# A helical minibinder at the helix and loop surface of an OmdA domain protein

A tryptophan sits in a proline-rich loop beside two helices of the target, an OmdA domain containing protein from Actinomycetes. An 87-residue minibinder lays its own two helices against this region. All structures and changes in binding described here are computed, and none has been checked by experiment.

Target sequence: MNRIEFITCADAAEWTAWLAANHDDAGEVWVRIAKKGAPEPSVTITETLDGALCYGWIDSHRRAYDADHYLQRYSPRRPRSPWSRLNIAKAAALIAAGRMRTAGFAAIEQAVTTGSWTGPAPAMPGSTDDHTESLAGDSRAIPG

Starting binder sequence: GKTREEKEKDFEKAQKEYRETKKLFGEENKKLDKELKKLIKAARADPGKATKKVRERMAEIALALLNMKNTLRDMDENLKKMLKELQ

This is the structural model for those sequences.
Amino acid sequence: MNRIEFITCADAAEWTAWLAANHDDAGEVWVRIAKKGAPEPSVTITETLDGALCYGWIDSHRRAYDADHYLQRYSPRRPRSPWSRLNIAKAAALIAAGRMRTAGFAAIEQAVTTGSWTGPAPAMPGSTDDHTESLAGDSRAIPG
Amino acid sequence: GKTREEKEKDFEKAQKEYRETKKLFGEENKKLDKELKKLIKAARADPGKATKKVRERMAEIALALLNMKNTLRDMDENLKKMLKELQ
């Protein structure tokens, strides 16, 4: 499917603005991210995960796009999805920094209530803690 | 080195420490869960009440819950290691 609709964000601020406007209404989004060494920068993979966590969203599938970019999928976290130790630590840092938003807090509250605030080790290197979205294909690796 | 009897005594001591820690952390976990939910609910109802002090407390609670889980996991892994050495 070469015609995945995606957005571009020059930086973390543009990504945050998209989330602020769309996180309640969109079911997903694909973000085009510049690979290391690309001639023009974009929002980074670290910045997109941080922004997603602030709004109760999480990363999943990754798709090849071209020589300089890949597409990263983000969607609302599922109610019973376990949190990894990495994402718990990131969430705590985001809370302390004042970056966590109402939707992010709701996702944390739900995780505590359902017992999903657990910190399981990932089954494979490079996996995120959103196990419902870790499908076939390379979710964390970047070609070349 | 240690005899099998000495290793068994060490294992029983570690099991006791694990059970005591698990009981203590279970009680603290309940209190922290309740506080975190209360703070989150208040911040969602009135974002202006999520002051720096409140945010720092929420972050402190989130990390404390994680650290208790990590500590119990590490103790459990140690018990499994000690048991394997007895077999």
């Amino acid at each position: 499917m070469n015609r995945i609709e995606f957005i571009t964000c020059a930086d973390a601020a543009e990504w945050t603005a998209w989330l602020a406007a769309n996180h309640d209404d969109a079911g997903e989004v694909w973000v085009r991210i510049a690979k290391k060494g690309a001639p023009e920068p974009s929002v980074t993979i670290t910045e997109t995960l941080d922004g997603a966590l602030c709004y109760g969203w999480i990363d999943s599938h990754r798709r090849a796009y071209d020589a300089d970019h890949y597409l990263q999928r983000y969607s609302p976290r599922r109610p019973r999805s376990p949190w990894s130790r990495l994402n718990i630590a990131k969430a705590a840092a985001l809370i302390a920094a004042g970056r966590m938003r109402t939707a992010g807090f709701a996702a944390i509250e739900q995780a505590v209530t359902t017992g999903s605030w657990t910190g399981p080790a990932p089954a494979m290197p490079g996996s995120t803690d959103d196990h419902t979205e870790s499908l076939a294909g390379d979710s964390r690796a970047i070609p070349g | 080195g240690k005899t099998r009897e000495e290793k068994e005594k060490d294992f029983e001591k570690a099991q006791k420490e694990y059970r005591e820690t698990k009981k203590l952390f279970g009680e603290e976990n309940k209190k922290l869960d309740k506080e975190l939910k209360k703070l989150i609910k208040a911040a969602r109802a009135d974002p202006g009440k999520a002051t720096k002090k409140v945010r720092e407390r929420m972050a402190e609670i989130a990390l404390a819950l994680l650290n208790m889980k990590n500590t119990l996991r590490d103790m459990d892994e140690n018990l499994k290691k000690m048991l394997k050495e007895l077999q």

Each mutant is made from and compared with the parent, the best design up to that point.

## The target helices

For the A59F mutant, on binder helix 2, binding at the interface is predicted to be worse. Binder Ala59 rests against target Ala96, whereas the phenylalanine mutant cannot be placed reliably. There may be too little room for an aromatic ring.

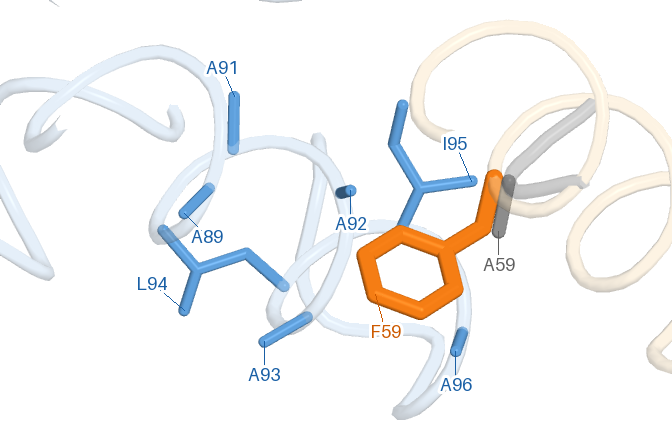
A59F laid onto the parent's pose near target Ala92, Ile95 and Ala96, with the old side chain gray, the new one orange and target residues blue. Only one of the repeated predictions is pictured each time, with dashes for its possible hydrogen bonds; the text counts only contacts that most of the models share.

The K37R mutant's affinity is estimated to be close to the parent's. On binder helix 1, Lys37 lies against target Val112 and Thr113, while arginine only grazes Thr113, suggesting that this packing contributes little. The starting design remains the parent.

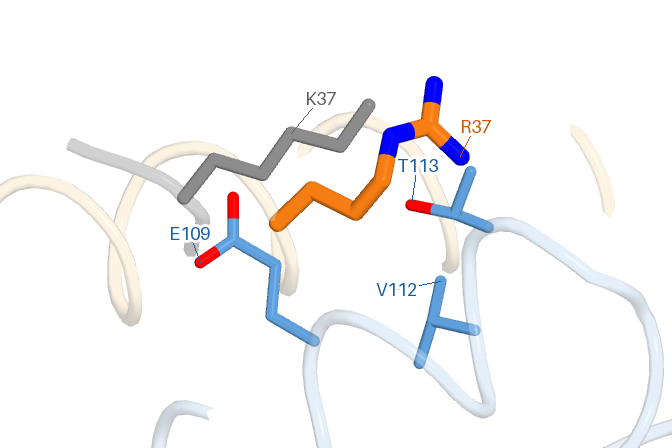
K37R beside target Glu109, Val112 and Thr113.

## The proline-rich loop and its surroundings

The predicted effect of D76Y on affinity is strongly beneficial. Asp76, on binder helix 2, has no lasting target contact, but tyrosine packs against target Pro122 and Pro125, whose rings suit an aromatic partner. On helix 1, binder Gln15 and Tyr18 now meet target Met124, and Tyr18 hydrogen-bonds to the Pro122 backbone. Both binder helices thus engage the loop, and D76Y is carried forward.

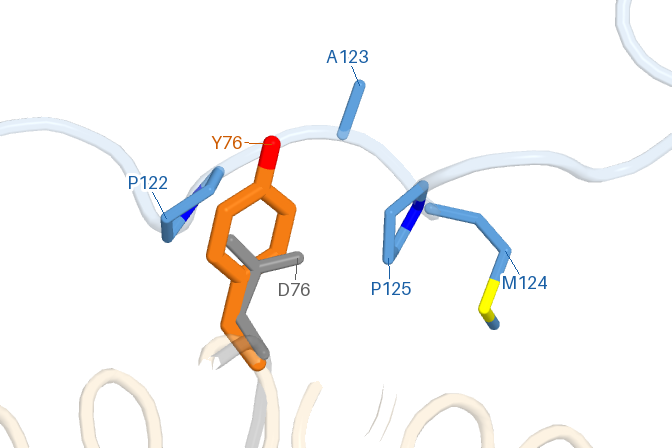
D76Y near target Pro122, Met124 and Pro125, with the old binder laid onto the new pose.

With K69M, the binder is expected to hold the target more tightly. Lys69, on binder helix 2, touches target Thr118 and hydrogen-bonds to its backbone. Methionine gives up that bond but covers target Thr118, Pro120 and Ala121. Binder Arg73 takes over the backbone bond and reaches target Pro122, while binder Ala62 meets target Trp117. These gains apparently outweigh contacts lost by binder Lys37, Leu65 and Leu66, and K69M joins the parent.

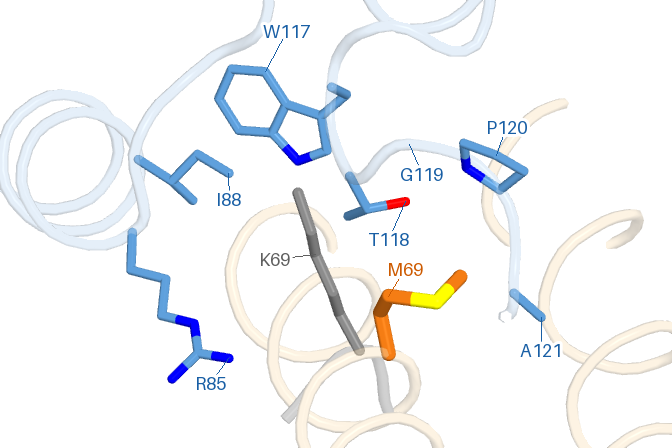
K69M among target Trp117, Thr118, Pro120 and Ala121.

Modelling indicates that L63D greatly weakens the interface. Leu63, on binder helix 2, covers target Ala92, which aspartate hardly reaches. The binder shifts and, despite some new contacts, its Arg55 loses hydrogen bonds to the backbone of target Ile95 and Ala96. A carboxylate is probably costly against this nonpolar patch.

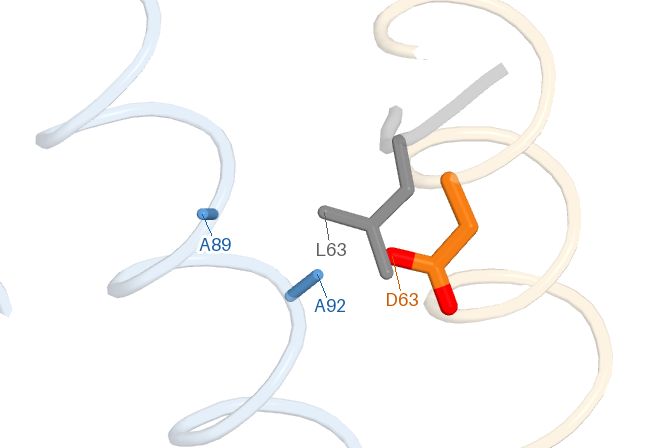
L63D opposite target Ala89 and Ala92.

For the K80A mutant, computed binding is essentially unchanged. Lys80, late in binder helix 2, leans on target Pro125, and alanine keeps only a glancing contact. Binder Arg55 also loses its bond to the target Ile95 backbone, so neither interaction appears essential. The mutation is not kept.

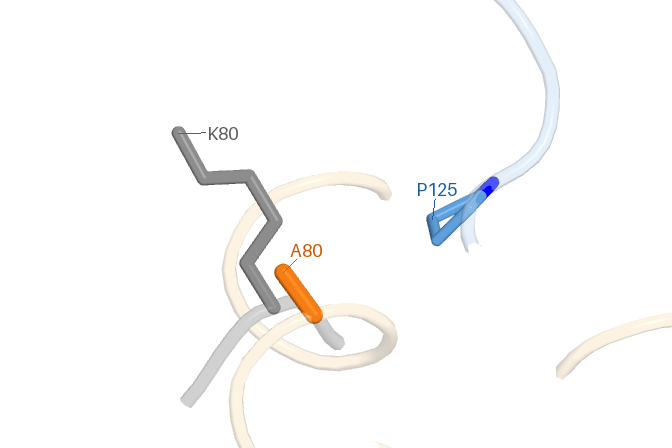
K80A next to target Pro125.

The M69Q mutant's affinity is estimated to be lower than the parent's. Glutamine hydrogen-bonds to the target Thr118 backbone, as lysine does, but lacks methionine's packing against Pro120 and Ala121. Binder Arg73 and Ala62 also lose their loop contacts, and the new bond seems insufficient compensation.

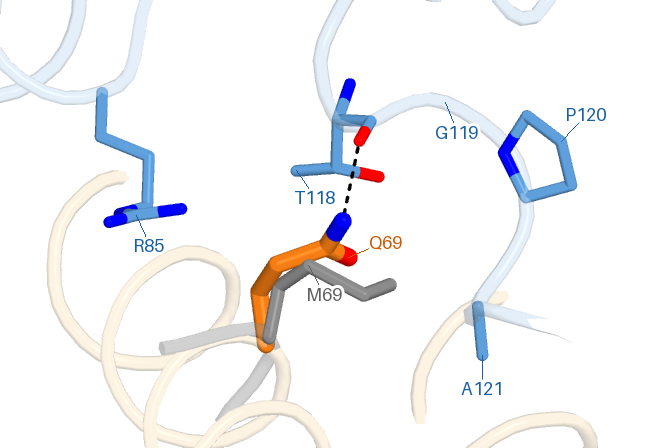
M69Q near target Thr118, Pro120 and Ala121.

The expected effect of R73S on affinity is detrimental. Arg73, on binder helix 2, sits near the like charge of target Arg85, yet bonds to the target Thr118 backbone and lies against Pro122. Serine merely brushes Arg85, and binder Ala62, Leu65 and Met69 lose loop contacts too. Arginine's reach is apparently worth more than relief from the repulsion.

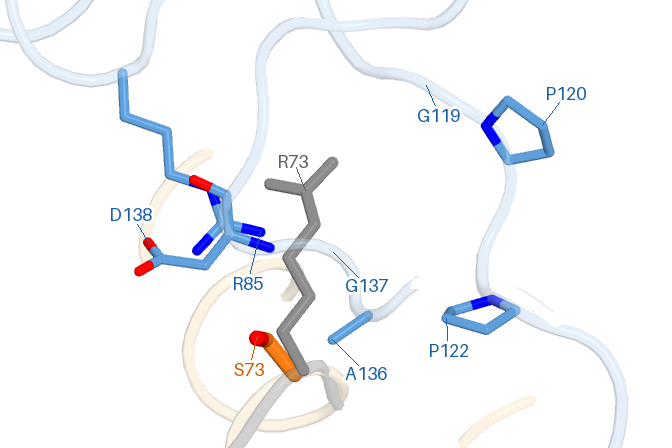
R73S among target Arg85, Pro120 and Pro122.

With M69P, the binder is predicted to hold the target far less tightly. Proline touches target Trp117 and Thr118 but not Pro120 or Ala121. The pose moves, separating binder Arg55 from target Ile95 and binder Arg73 from target Pro122. Lacking a backbone amide hydrogen, proline probably distorts helix 2.

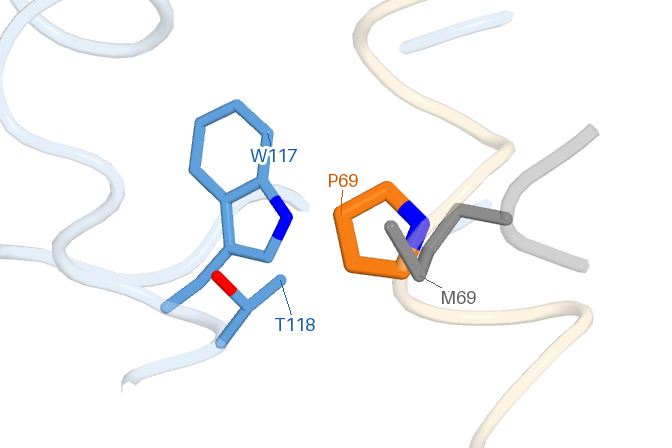
M69P beside target Trp117 and Thr118, with the old binder laid onto the new pose.

Modelling indicates that K37R, now made in the current parent, leaves interface strength about the same. Arginine retains lysine's contact with target Val112 and adds one with Glu109, but forms no salt bridge. The parent keeps Lys37.

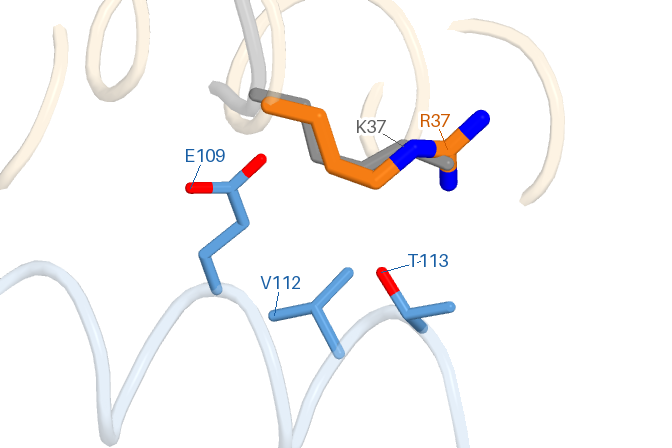
K37R facing target Glu109, Val112 and Thr113.

For the Y18N mutant, predicted binding is far worse. On binder helix 1, asparagine still touches target Met124 but loses tyrosine's hydrogen bond to the Pro122 backbone, presumably because it is too short. Binder Lys22 also releases target Ala121 and Pro122, and binder Met69 leaves target Pro120. Tyrosine may therefore hold the loop in place for other binder residues.

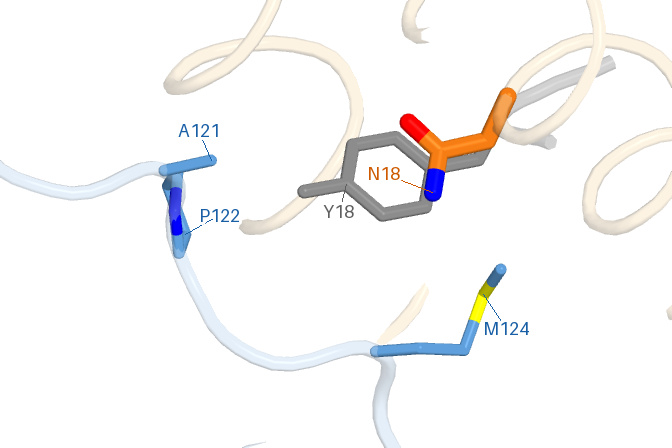
Y18N near target Ala121, Pro122 and Met124.

The M69H mutant's estimated affinity falls below the parent's. Like glutamine, histidine bonds to the target Thr118 backbone and misses Pro120 and Ala121, while binder Arg73 loses its hold on the loop. A hydrogen-bond donor here may compete with Arg73 for the same backbone group.

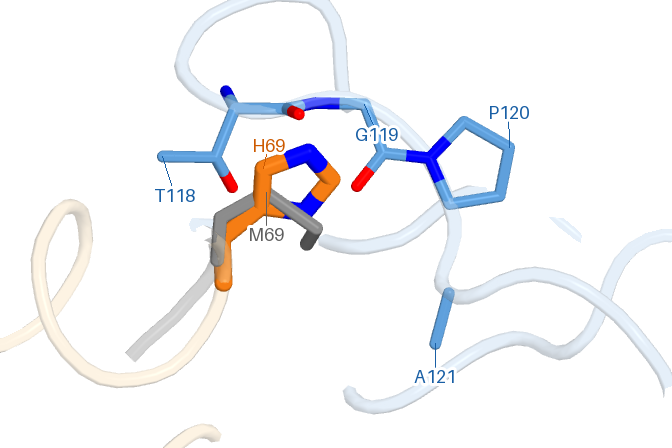
M69H alongside target Thr118, Pro120 and Ala121.

The computed effect of M69L on affinity is unfavorable. Leucine contacts target Leu135 instead of Thr118, Pro120 and Ala121, and binder Arg73 loses its backbone bond. Hydrophobicity alone thus seems insufficient, and methionine's flexible, unbranched chain probably fits the loop better.

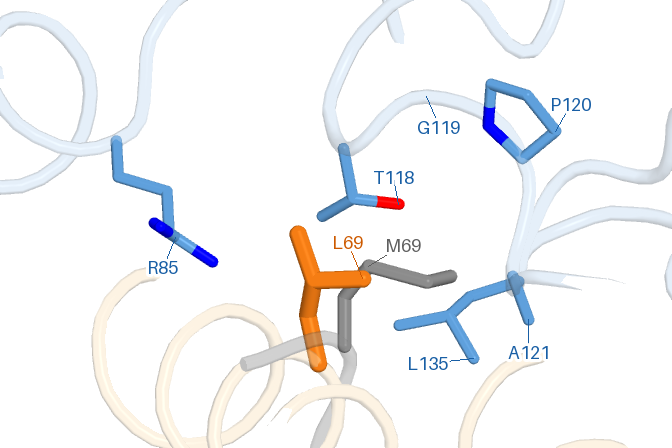
M69L with target Thr118, Pro120, Ala121 and Leu135.

## Around target Trp117 and along binder helix 1

With L65Q, the binder is expected to bind more strongly. Leu65, on binder helix 2, rests against target Trp117, whereas glutamine hydrogen-bonds to that residue and packs against Thr118. Binder Asn29 and Lys37 gain hydrogen bonds to target Thr118 and Thr113, respectively, and binder Leu36 meets Trp117. These additions seem to outweigh packing lost by binder Ala62, Leu66 and Met69, the last with target Pro120. L65Q is carried forward.

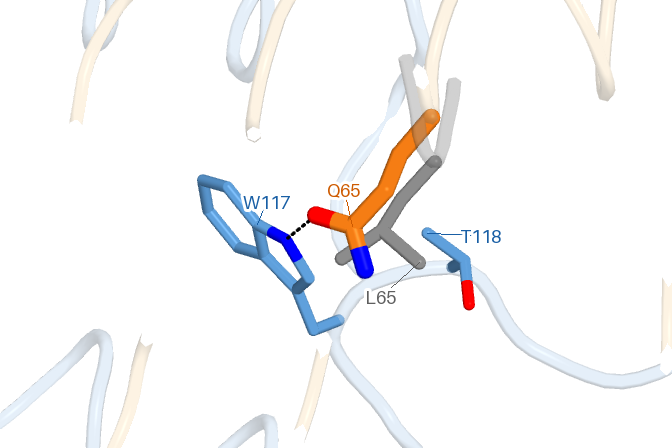
L65Q beside target Trp117 and Thr118.

Modelling suggests that A62V leaves the strength of the interface much as it is. Ala62, on binder helix 2, only skims target Ile88, Ala92 and Trp117. Valine packs against them, and binder Leu66 regains Ile88. The contacts do not explain the lack of benefit, and alanine stays.

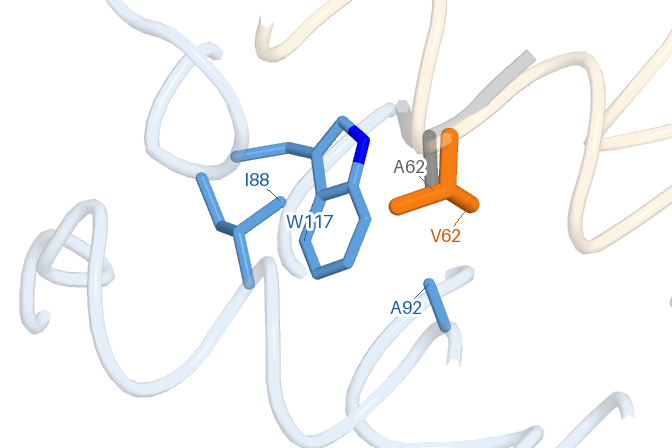
A62V among target Ile88, Ala92 and Trp117.

For the F11I mutant, binding is predicted to be about the same. Neither side chain makes a persistent target contact from this site early in binder helix 1, and the mutation is not adopted.

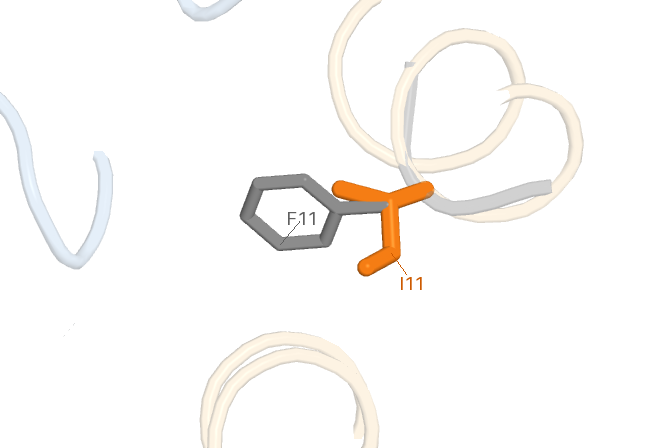
F11I with the old binder laid onto the new pose and no target residue close enough to draw.

The K37H mutant's affinity is estimated to be near the parent's. Histidine trades lysine's contacts with target Val112 and Thr113 for packing and a hydrogen bond with Glu109. The exchange appears even, and the parent is retained.

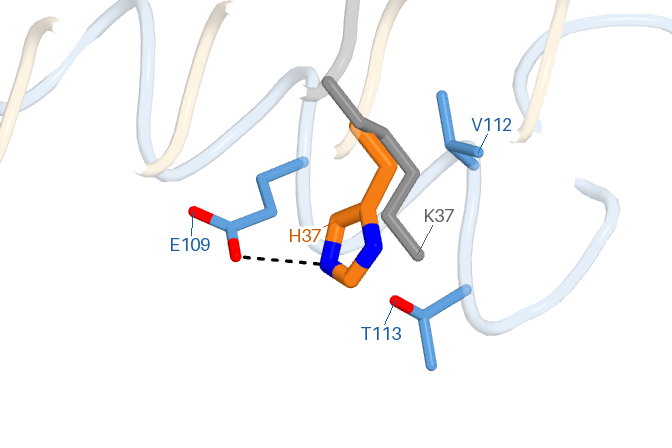
K37H near target Glu109, Val112 and Thr113.

## The interface as a whole

The best design carries D76Y, K69M and L65Q. Its complex is modelled with confidence, and it is predicted to bind far better than the start.

Final binder sequence: GKTREEKEKDFEKAQKEYRETKKLFGEENKKLDKELKKLIKAARADPGKATKKVRERMAEIALAQLNMMNTLRDMYENLKKMLKELQ

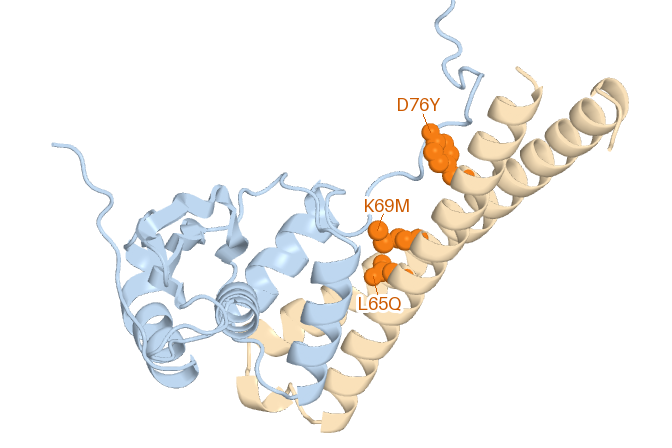
The final complex, with the target pale blue, the binder pale orange and the side chains from L65Q, K69M and D76Y as orange spheres.

The predictions favor a binder that grips the target loop from Trp117 to Pro125 with both helices. On the binder, this means tyrosine at 76 against the prolines, tyrosine at 18 reaching the loop backbone, methionine at 69 against target Thr118, a long arginine at 73, and glutamine at 65 bonding to the tryptophan. Against the target helices, they favor a small residue at binder position 59 and a nonpolar one at 63. Binder Ile40 and Met58 also cover target Phe105, and binder Arg44 forms a salt bridge with target Glu109, although no mutant tests these positions.

Binder positions 11, 37, 62 and 80 tolerate the substitutions tried without predicted gain. The predictions disfavor a bulky ring at 59, a negative charge at 63, short polar replacements at 18 or 73, and lysine, glutamine, histidine, leucine or especially proline at 69.